# A Nanobody Against a MarR-Family Regulator: Side Chains at the Interface

The target is a DNA-binding transcriptional regulator of the MarR family from *Thermoclostridium caenicola*.

Target sequence, possibly one domain of the protein: MVGSALALISAIRDRANRFLEEQMARHGLHGLVTSHGNILYNLFIHKEMSMKELSRVTGKDKSTITALVNKLLDLGYVTRKRDPEDQRSYCVSLTPKGAAMEKAFFQISEELMTTLYRGISEEEQQQLVALLKRIKDNF

Starting binder, a nanobody numbered sequentially along the chain shown: QVQLQESGGGLVQAGGSLRLSCAVSGIISSKAFMYWYRQAPGKQRELVAIILVSGSTEYADSAKGRFTISRDNTKNTVYLQMDNLKPEDTAVYYCNALQWGDSYWGQGTQVTVSS

The two are predicted to dock like this:
Amino acid sequence: MVGSALALISAIRDRANRFLEEQMARHGLHGLVTSHGNILYNLFIHKEMSMKELSRVTGKDKSTITALVNKLLDLGYVTRKRDPEDQRSYCVSLTPKGAAMEKAFFQISEELMTTLYRGISEEEQQQLVALLKRIKDNF
Amino acid sequence: QVQLQESGGGLVQAGGSLRLSCAVSGIISSKAFMYWYRQAPGKQRELVAIILVSGSTEYADSAKGRFTISRDNTKNTVYLQMDNLKPEDTAVYYCNALQWGDSYWGQGTQVTVSS
């Protein structure tokens, strides 16, 4: 029985998150964490989202999502307005500055996948994913 | 299970046209960066065209003005219209999906452009 699989999976996730934060900074998204990236990515898809929707898609509580959105507001990536159907709620949408970051998100995602699979053939990648799916299905 | 299945490749004379299709299942194509790579024998893969999640498109210099990427959300399908084909366009064309944190690749479809 070969040990360390769970530890390696955890380490890979941690290093991938660090890589994403570093690449965001290299592409001009300074001082942001992956959760800010997740908010921006969802706004590229949906254009406008309520604070409740953002909390749901990120898995973050209200105070955490508020702090994340406030950072993006301060940096000029998003704007906020009252929900026309709920005066006590806000909707968040991209500014032109925020929308302009979409190509960087593609580039960062591509760099992550290139780094992840460096030196690993397509056949090996397929075997890896098949094994990980089998392990997942044991639970 | 996510699958990207390319079709529409083949043999065509220079100056001709082909339309490649990429049928997507297991994910919603409008929620991913969808793009086409190509790889000629002995060459590295080259990005050809991308449609971003916003719907904006970008092209490699070699493809600008001749190729058009598009998406049909009702069919969950991405297309590459290739016009005025040249022998240099001969390659295996791969459809790809890139989400924040995940990537998927198709099997490829051969395009051969004869003189």

Structures and outcomes alike were computed, and no effect described here has been tested at the bench.

## F33Y + L52W + L98T + G101T

F33Y + L52W + L98T + G101T yielded a mutant predicted to grip the target far less firmly than the working design, which stayed unchanged. In that design, F33 (CDR1) lay against the target's Y41, E102, F105 and F106, L52 (CDR2) against E102, and L98 (CDR3) against F106, S109 and E110. G101 (CDR3) only grazed L112. The model found no dependable placement for the mutant, so its new contacts cannot be read. Added polarity at 33 and 98 may have suited this greasy surface poorly, but the swaps cannot be separated.

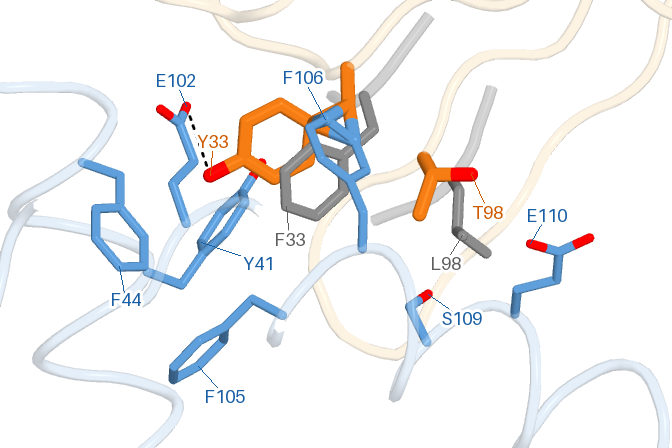
F33Y and L98T near the target's Y41, F105, F106 and E110, with old side chains in gray, new ones in orange and target residues in blue. Only one of the repeated predictions is pictured each time, with dashes for its possible hydrogen bonds; the text counts only contacts that most of the models share.

## K31D + Q99D

With K31D + Q99D, binding was predicted to come out much weaker than for the working design, which was kept. K31 (CDR1) had made a backbone H-bond to the target's Y41 and rested on I45, while Q99 (CDR3) merely brushed Y41 and S109. The mutant's pose was too uncertain to interpret. The swaps replaced a positive charge and a neutral side chain with two acids, yet the earlier contacts do not show why that should matter so much.

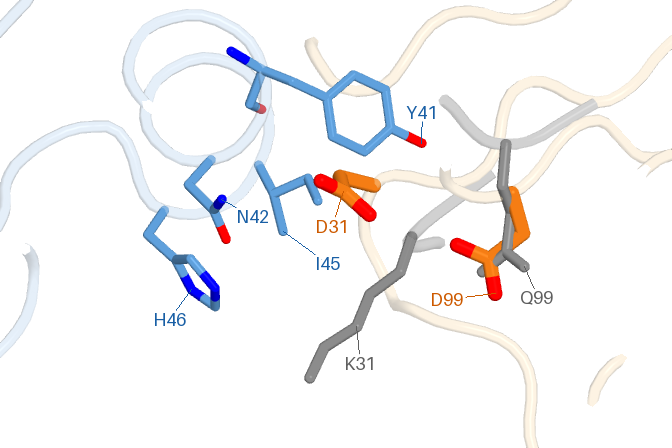
K31D and Q99D, laid onto the earlier design's pose, near the target's Y41, N42, I45 and H46.

## W100Y

W100Y, a single swap in CDR3, seemed in the model to hurt binding badly, and the working design stood. W100 had been set against the target's L20, Y41, F105 and I108. No reliable pose emerged for Y100. Tyrosine is also aromatic, so an aromatic ring alone was apparently not enough; its smaller, more polar side chain probably filled this greasy site less well.

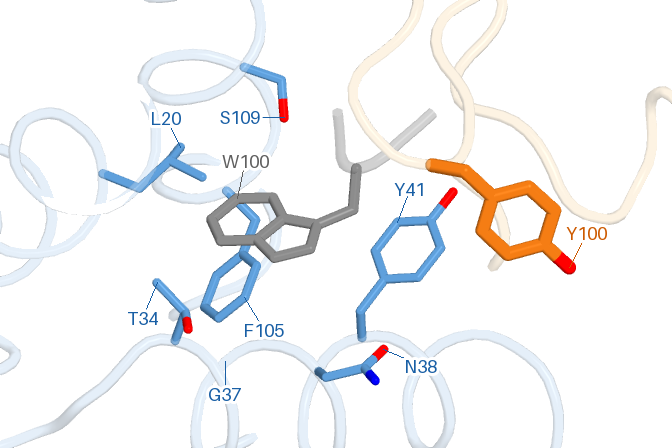
W100Y, laid onto the earlier design's pose, near the target's L20, Y41, F105 and S109.

## K31R + Y35F + L52I + D102F

Bottom line on K31R + Y35F + L52I + D102F: much poorer predicted binding, with the working design retained. Y35 (CDR1) had leaned on the target's F106, L52 on E102, and K31 on I45 beside its backbone H-bond to Y41. D102 (CDR3) had only skimmed M113. Several of these swaps were conservative, and the model gave no trustworthy placement, so the contacts do not reveal which one did the damage.

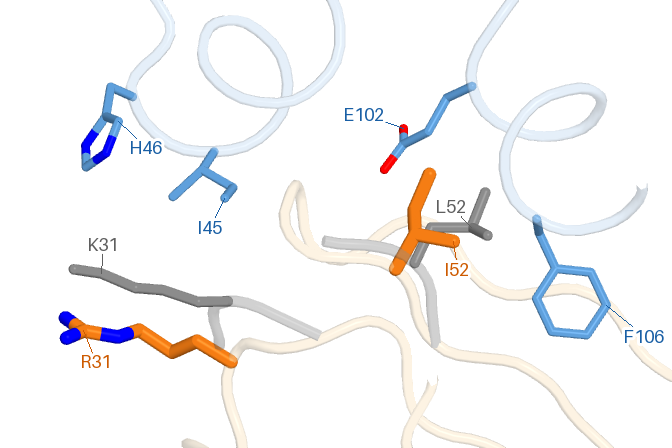
K31R and L52I, laid onto the earlier design's pose, near the target's I45, H46, E102 and F106.

## I50F

As for I50F, a lone CDR2 swap, the mutant was predicted to end up binding worse, and it was not carried forward. F50 still met the target's F106, as I50 had. Around it, L52 reached F106, L98 gained a backbone H-bond to Y41 and Q99 settled on Y41. In exchange, K31 lost its backbone H-bond to Y41, and E58 (CDR2) no longer lay against K103. The bulkier ring may have disturbed its neighbours without improving its own contact.

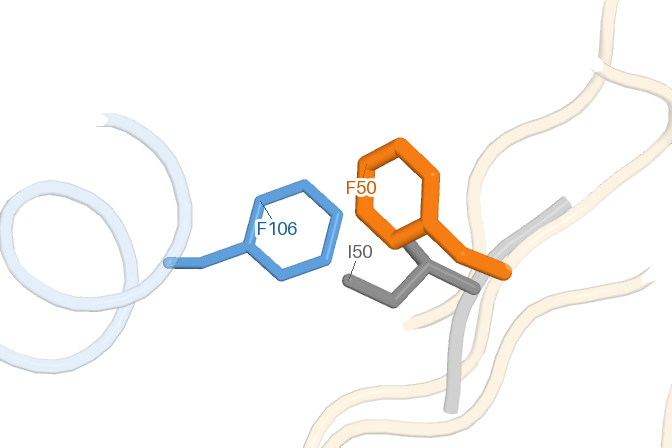
I50F near the target's F106.

## K31D + A32V + G101L + D102G

With K31D + A32V + G101L + D102G in place, the mutant was predicted to outperform the working design, and it became the new one. D31 kept the backbone H-bond to the target's Y41 and the contact with I45. V32 (CDR1) and G102 touched the target as lightly as their predecessors. L101, however, now rested on L20, while W100 gained contact with G37 and N38, and L52 with F106. A greasy leucine facing L20 is a plausible contributor, though none of the four swaps was isolated.

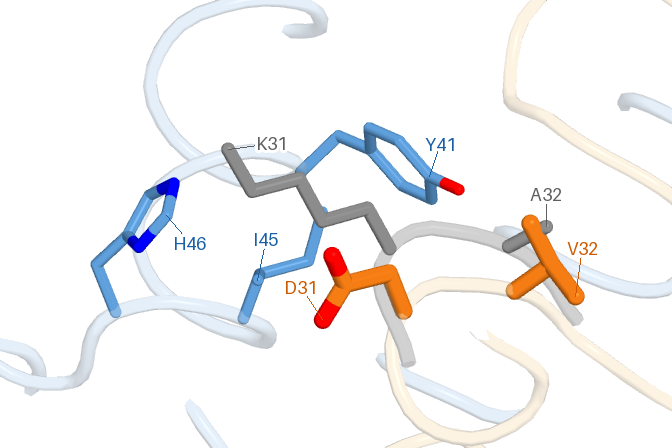
K31D and A32V near the target's Y41, I45 and H46.

## V53I

V53I yielded a mutant predicted to grip the target more firmly than the working design, and it was carried forward. V53 (CDR2) had sat against the target's F44 and I45, with a backbone H-bond to E102. I53 kept all of that and added Y41, although L52 lost its contact with F106. The slightly larger hydrophobic side chain probably covered this greasy patch better.

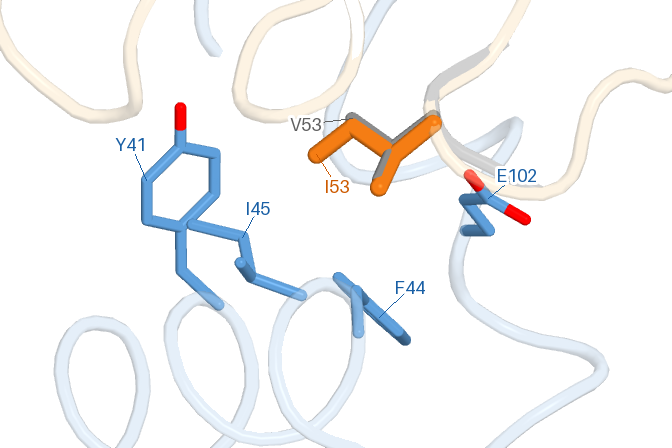
V53I near the target's Y41, F44, I45 and E102.

## D31F + F33W + Q99I + W100A

With D31F + F33W + Q99I + W100A, binding was predicted to come out far weaker than for the working design, which remained in place. F31 kept I45 but lost the backbone H-bond to the target's Y41. W33 retained F33's contacts and added S109 and an H-bond to E102, while I99 still only brushed Y41 and S109. A100 kept Y41 and a backbone H-bond to S109, but gave up L20, M24, G37, N38, F105 and I108. Loss of the large indole is the likeliest reason, though it was one swap among four.

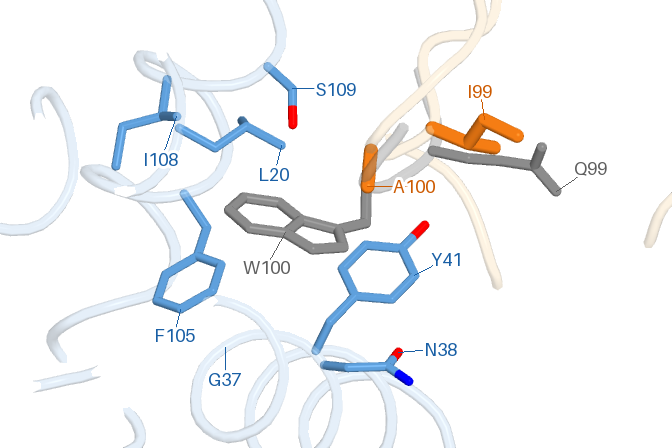
W100A and Q99I near the target's L20, Y41, F105, I108 and S109.

## V32H + I53E

V32H + I53E seemed in the model to hurt binding severely, so the working design did not change. V32 had scarcely met the target's Y41, whereas I53 lay against Y41, F44 and I45 and made a backbone H-bond to E102. The mutant had no pose worth reading. An acid at 53 would probably suit neither those greasy neighbours nor the nearby negative charge of E102.

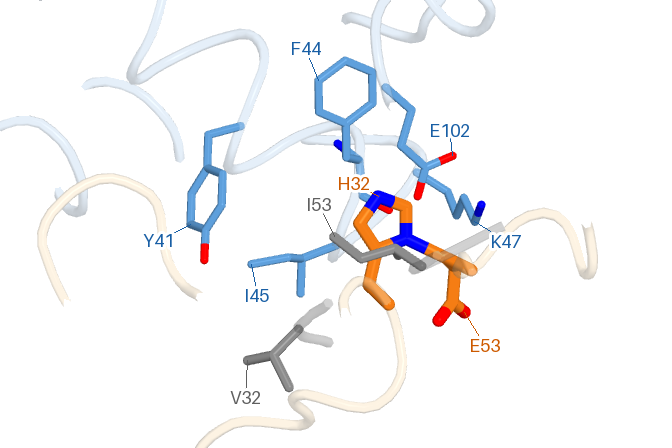
I53E and V32H near the target's Y41, F44, I45, K47 and E102.

## D31R

Bottom line on D31R: poorer predicted binding, so D31 stayed. The listed contacts were the same for both residues, namely a backbone H-bond to the target's Y41 and contact with I45. They therefore do not explain the result. The reversal of charge is the obvious difference, but its role remains a guess.

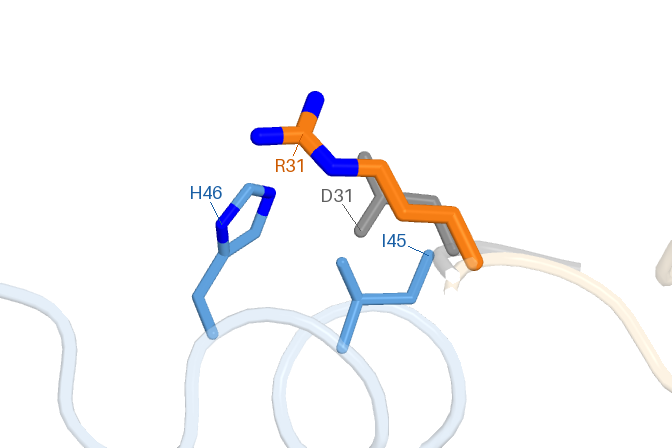
D31R near the target's I45 and H46.

## D31L + Y35H + I50V + S54D

As for D31L + Y35H + I50V + S54D, the mutant was predicted to end up binding far worse, and the working design was kept. Y35 and I50 had both lain against the target's F106, and S54 (CDR2) had made H-bonds to E102 through both backbone and side chain. The model did not place the mutant dependably. A new acid at 54, facing the acidic E102, may have been unfavourable, but the other swaps could equally be to blame.

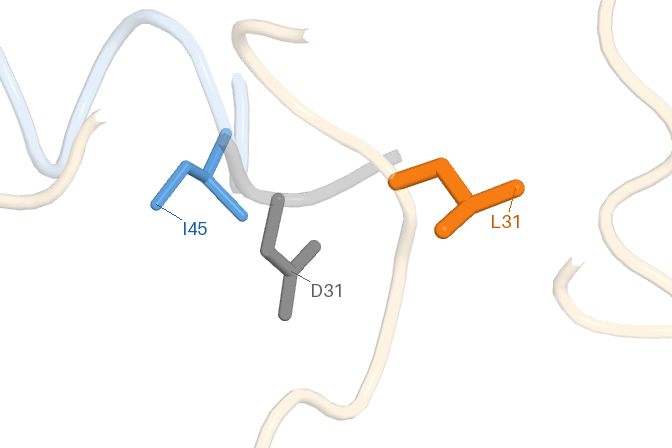
D31L, laid onto the earlier design's pose, near the target's I45.

## I28P + Q99D

With I28P + Q99D in place, the mutant was predicted to match the working design, which was left as it was. Position 28 (CDR1) had no lasting contact with the target before or after. D99 still brushed Y41 but no longer S109, while neighbouring W100 gained contact with S109 and lost M24. Such loosely held positions probably had little to lose.

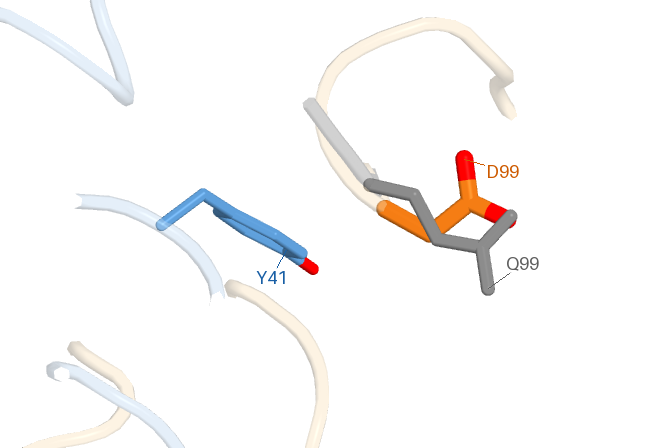
Q99D near the target's Y41.

## D31N + F33M + L52Y + L101T

D31N + F33M + L52Y + L101T yielded a mutant predicted to grip the target far less firmly than the working design, which was retained. N31 kept D31's contacts, and Y52 still met the target's E102 and K103. M33 held only F106, losing Y41, E102 and F105. T101 left L20 and T34 for L112. Y35 and I50 also lost F106, E58 lost its contact with K103, and I53 gained F106. Replacing the aromatic ring at 33 may have loosened the centre, although the swaps came together.

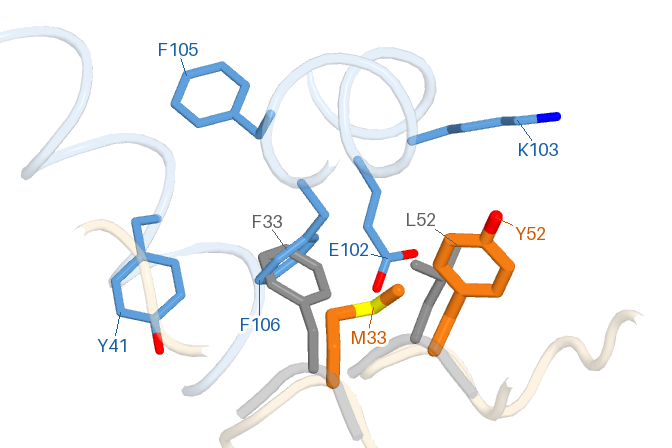
F33M and L52Y near the target's Y41, E102, K103, F105 and F106.

## L52E + I53V + S54G + W100A

With L52E + I53V + S54G + W100A, binding was predicted to come out much weaker than for the working design, which was kept. W100 had been set among the target's L20, M24, G37, N38, Y41, F105 and I108. S54 had H-bonded to E102, and glycine has no side chain to do so. The mutant's placement was unreliable. Removing the tryptophan's bulk is a plausible cause, but not an isolated one.

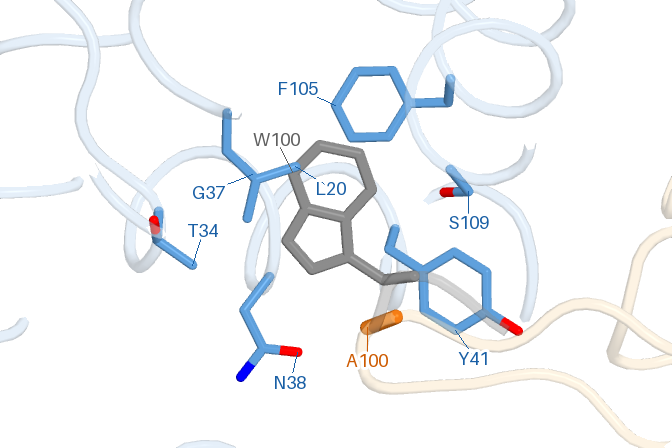
W100A, laid onto the earlier design's pose, near the target's L20, G37, Y41 and F105.

## S29V + S103R

S29V + S103R seemed in the model to help binding, and the mutant became the working design. Position 29 (CDR1) had no lasting target contact either way. R103 (CDR3) kept S103's contact with the target's M113 and added a salt bridge with E110. Y35 also gained an H-bond to E110, and W105 (framework) came to rest on Q125. The new pairing of opposite charges probably contributed, though S29V was not tested apart from it.

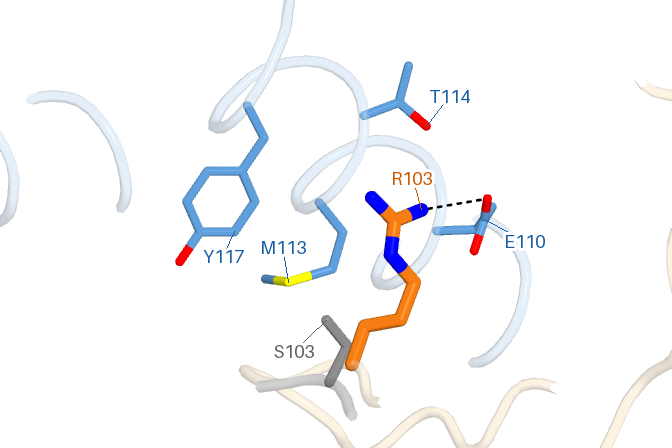
S103R near the target's E110, M113, T114 and Y117.

## I53W + Q99I

Bottom line on I53W + Q99I: much poorer predicted binding, with the working design unchanged. W53 kept the target's Y41, F44 and the backbone H-bond to E102, and added contact with E102 and F105, but lost I45. I99 lost Q99's backbone H-bond to S109. Nearby, D31 lost its backbone H-bond to Y41, and F33 its contacts with Y41 and F105, while Y35 gained E110. Tryptophan was probably too large here, crowding its neighbours.

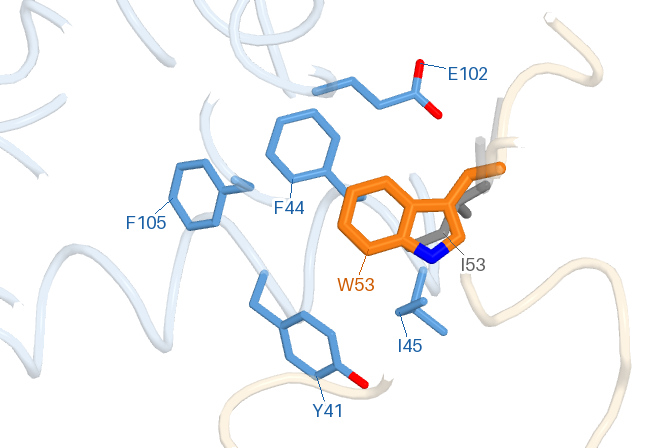
I53W near the target's Y41, F44, I45, E102 and F105.

## D31N + I50K + L52Y + I53T

As for D31N + I50K + L52Y + I53T, the mutant was predicted to end up binding far worse, and it was not adopted. K50 gained a salt bridge with the target's E110 but lost F106. T53 made an H-bond to E102 but lost Y41, F44 and I45. Y52 kept K103 and lost E102, N31 lost the backbone H-bond to Y41, F33 lost F105, and S54 lost its H-bonds to E102. The new polar links probably did not repay the lost greasy contact.

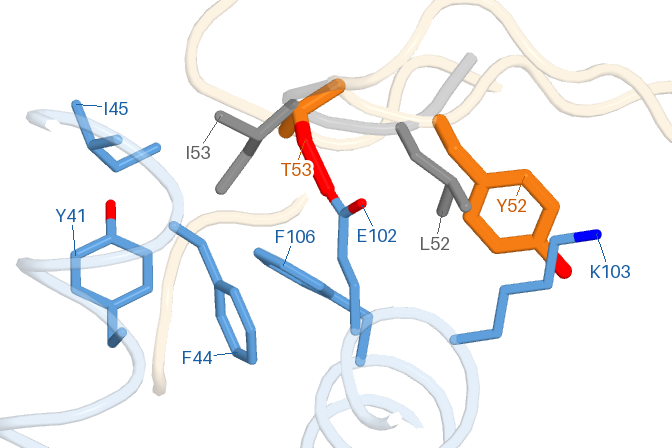
I53T and L52Y near the target's Y41, F44, I45, E102, K103 and F106.

## The Final Design

The best design overall was the mutant formed at S29V + S103R. It also carries K31D, A32V, V53I, G101L and D102G, and was predicted to bind far better than the starting binder.

Final sequence: QVQLQESGGGLVQAGGSLRLSCAVSGIIVSDVFMYWYRQAPGKQRELVAIILISGSTEYADSAKGRFTISRDNTKNTVYLQMDNLKPEDTAVYYCNALQWLGRYWGQGTQVTVSS

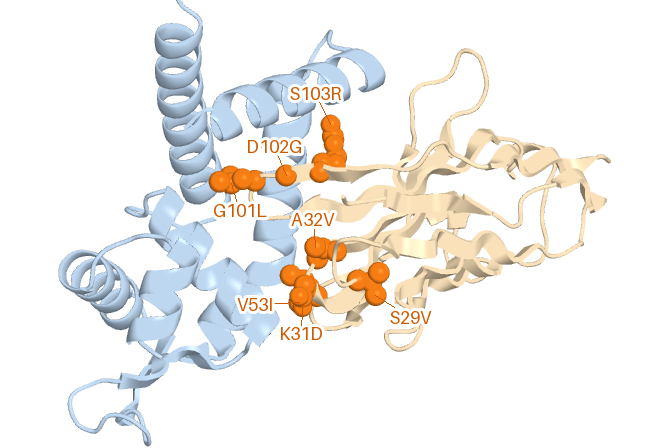
The whole final complex, with the target in pale blue, the binder in pale orange and the side chains that differ from the start as orange spheres.

## What This Target Wants from a Binder

The predictions favor a greasy, well-fitted core with charge placed at its edges. The clearest need is tryptophan at 100, set among the target's L20, Y41, F105 and I108: tyrosine alone was predicted to be much worse, and alanine appeared only in failing groups. At 53, isoleucine was favored over valine on its own, while acidic, small polar and very bulky replacements all fell in poorly predicted combinations. At 50, isoleucine was favored over phenylalanine against F106.

Other preferences are less certain. Phenylalanine at 33 and leucine at 52 are best kept, since every group replacing them was predicted to do far worse. Leucine at 101, facing L20, and arginine at 103, facing E110, arrived in improved groups but were never tested alone. A salt bridge to E110 from position 50 came at the cost of F106, so charge seems better placed at 103.

At 31, aspartate was favored over arginine in the later design, for reasons the contacts do not show. S54, with its H-bonds to E102, also looks worth preserving. Position 99 appears more forgiving of aspartate, at least in the later design. Above all, the predictions advise against trading snug hydrophobic contact for isolated polar links, or adding bulk where the fit is already close.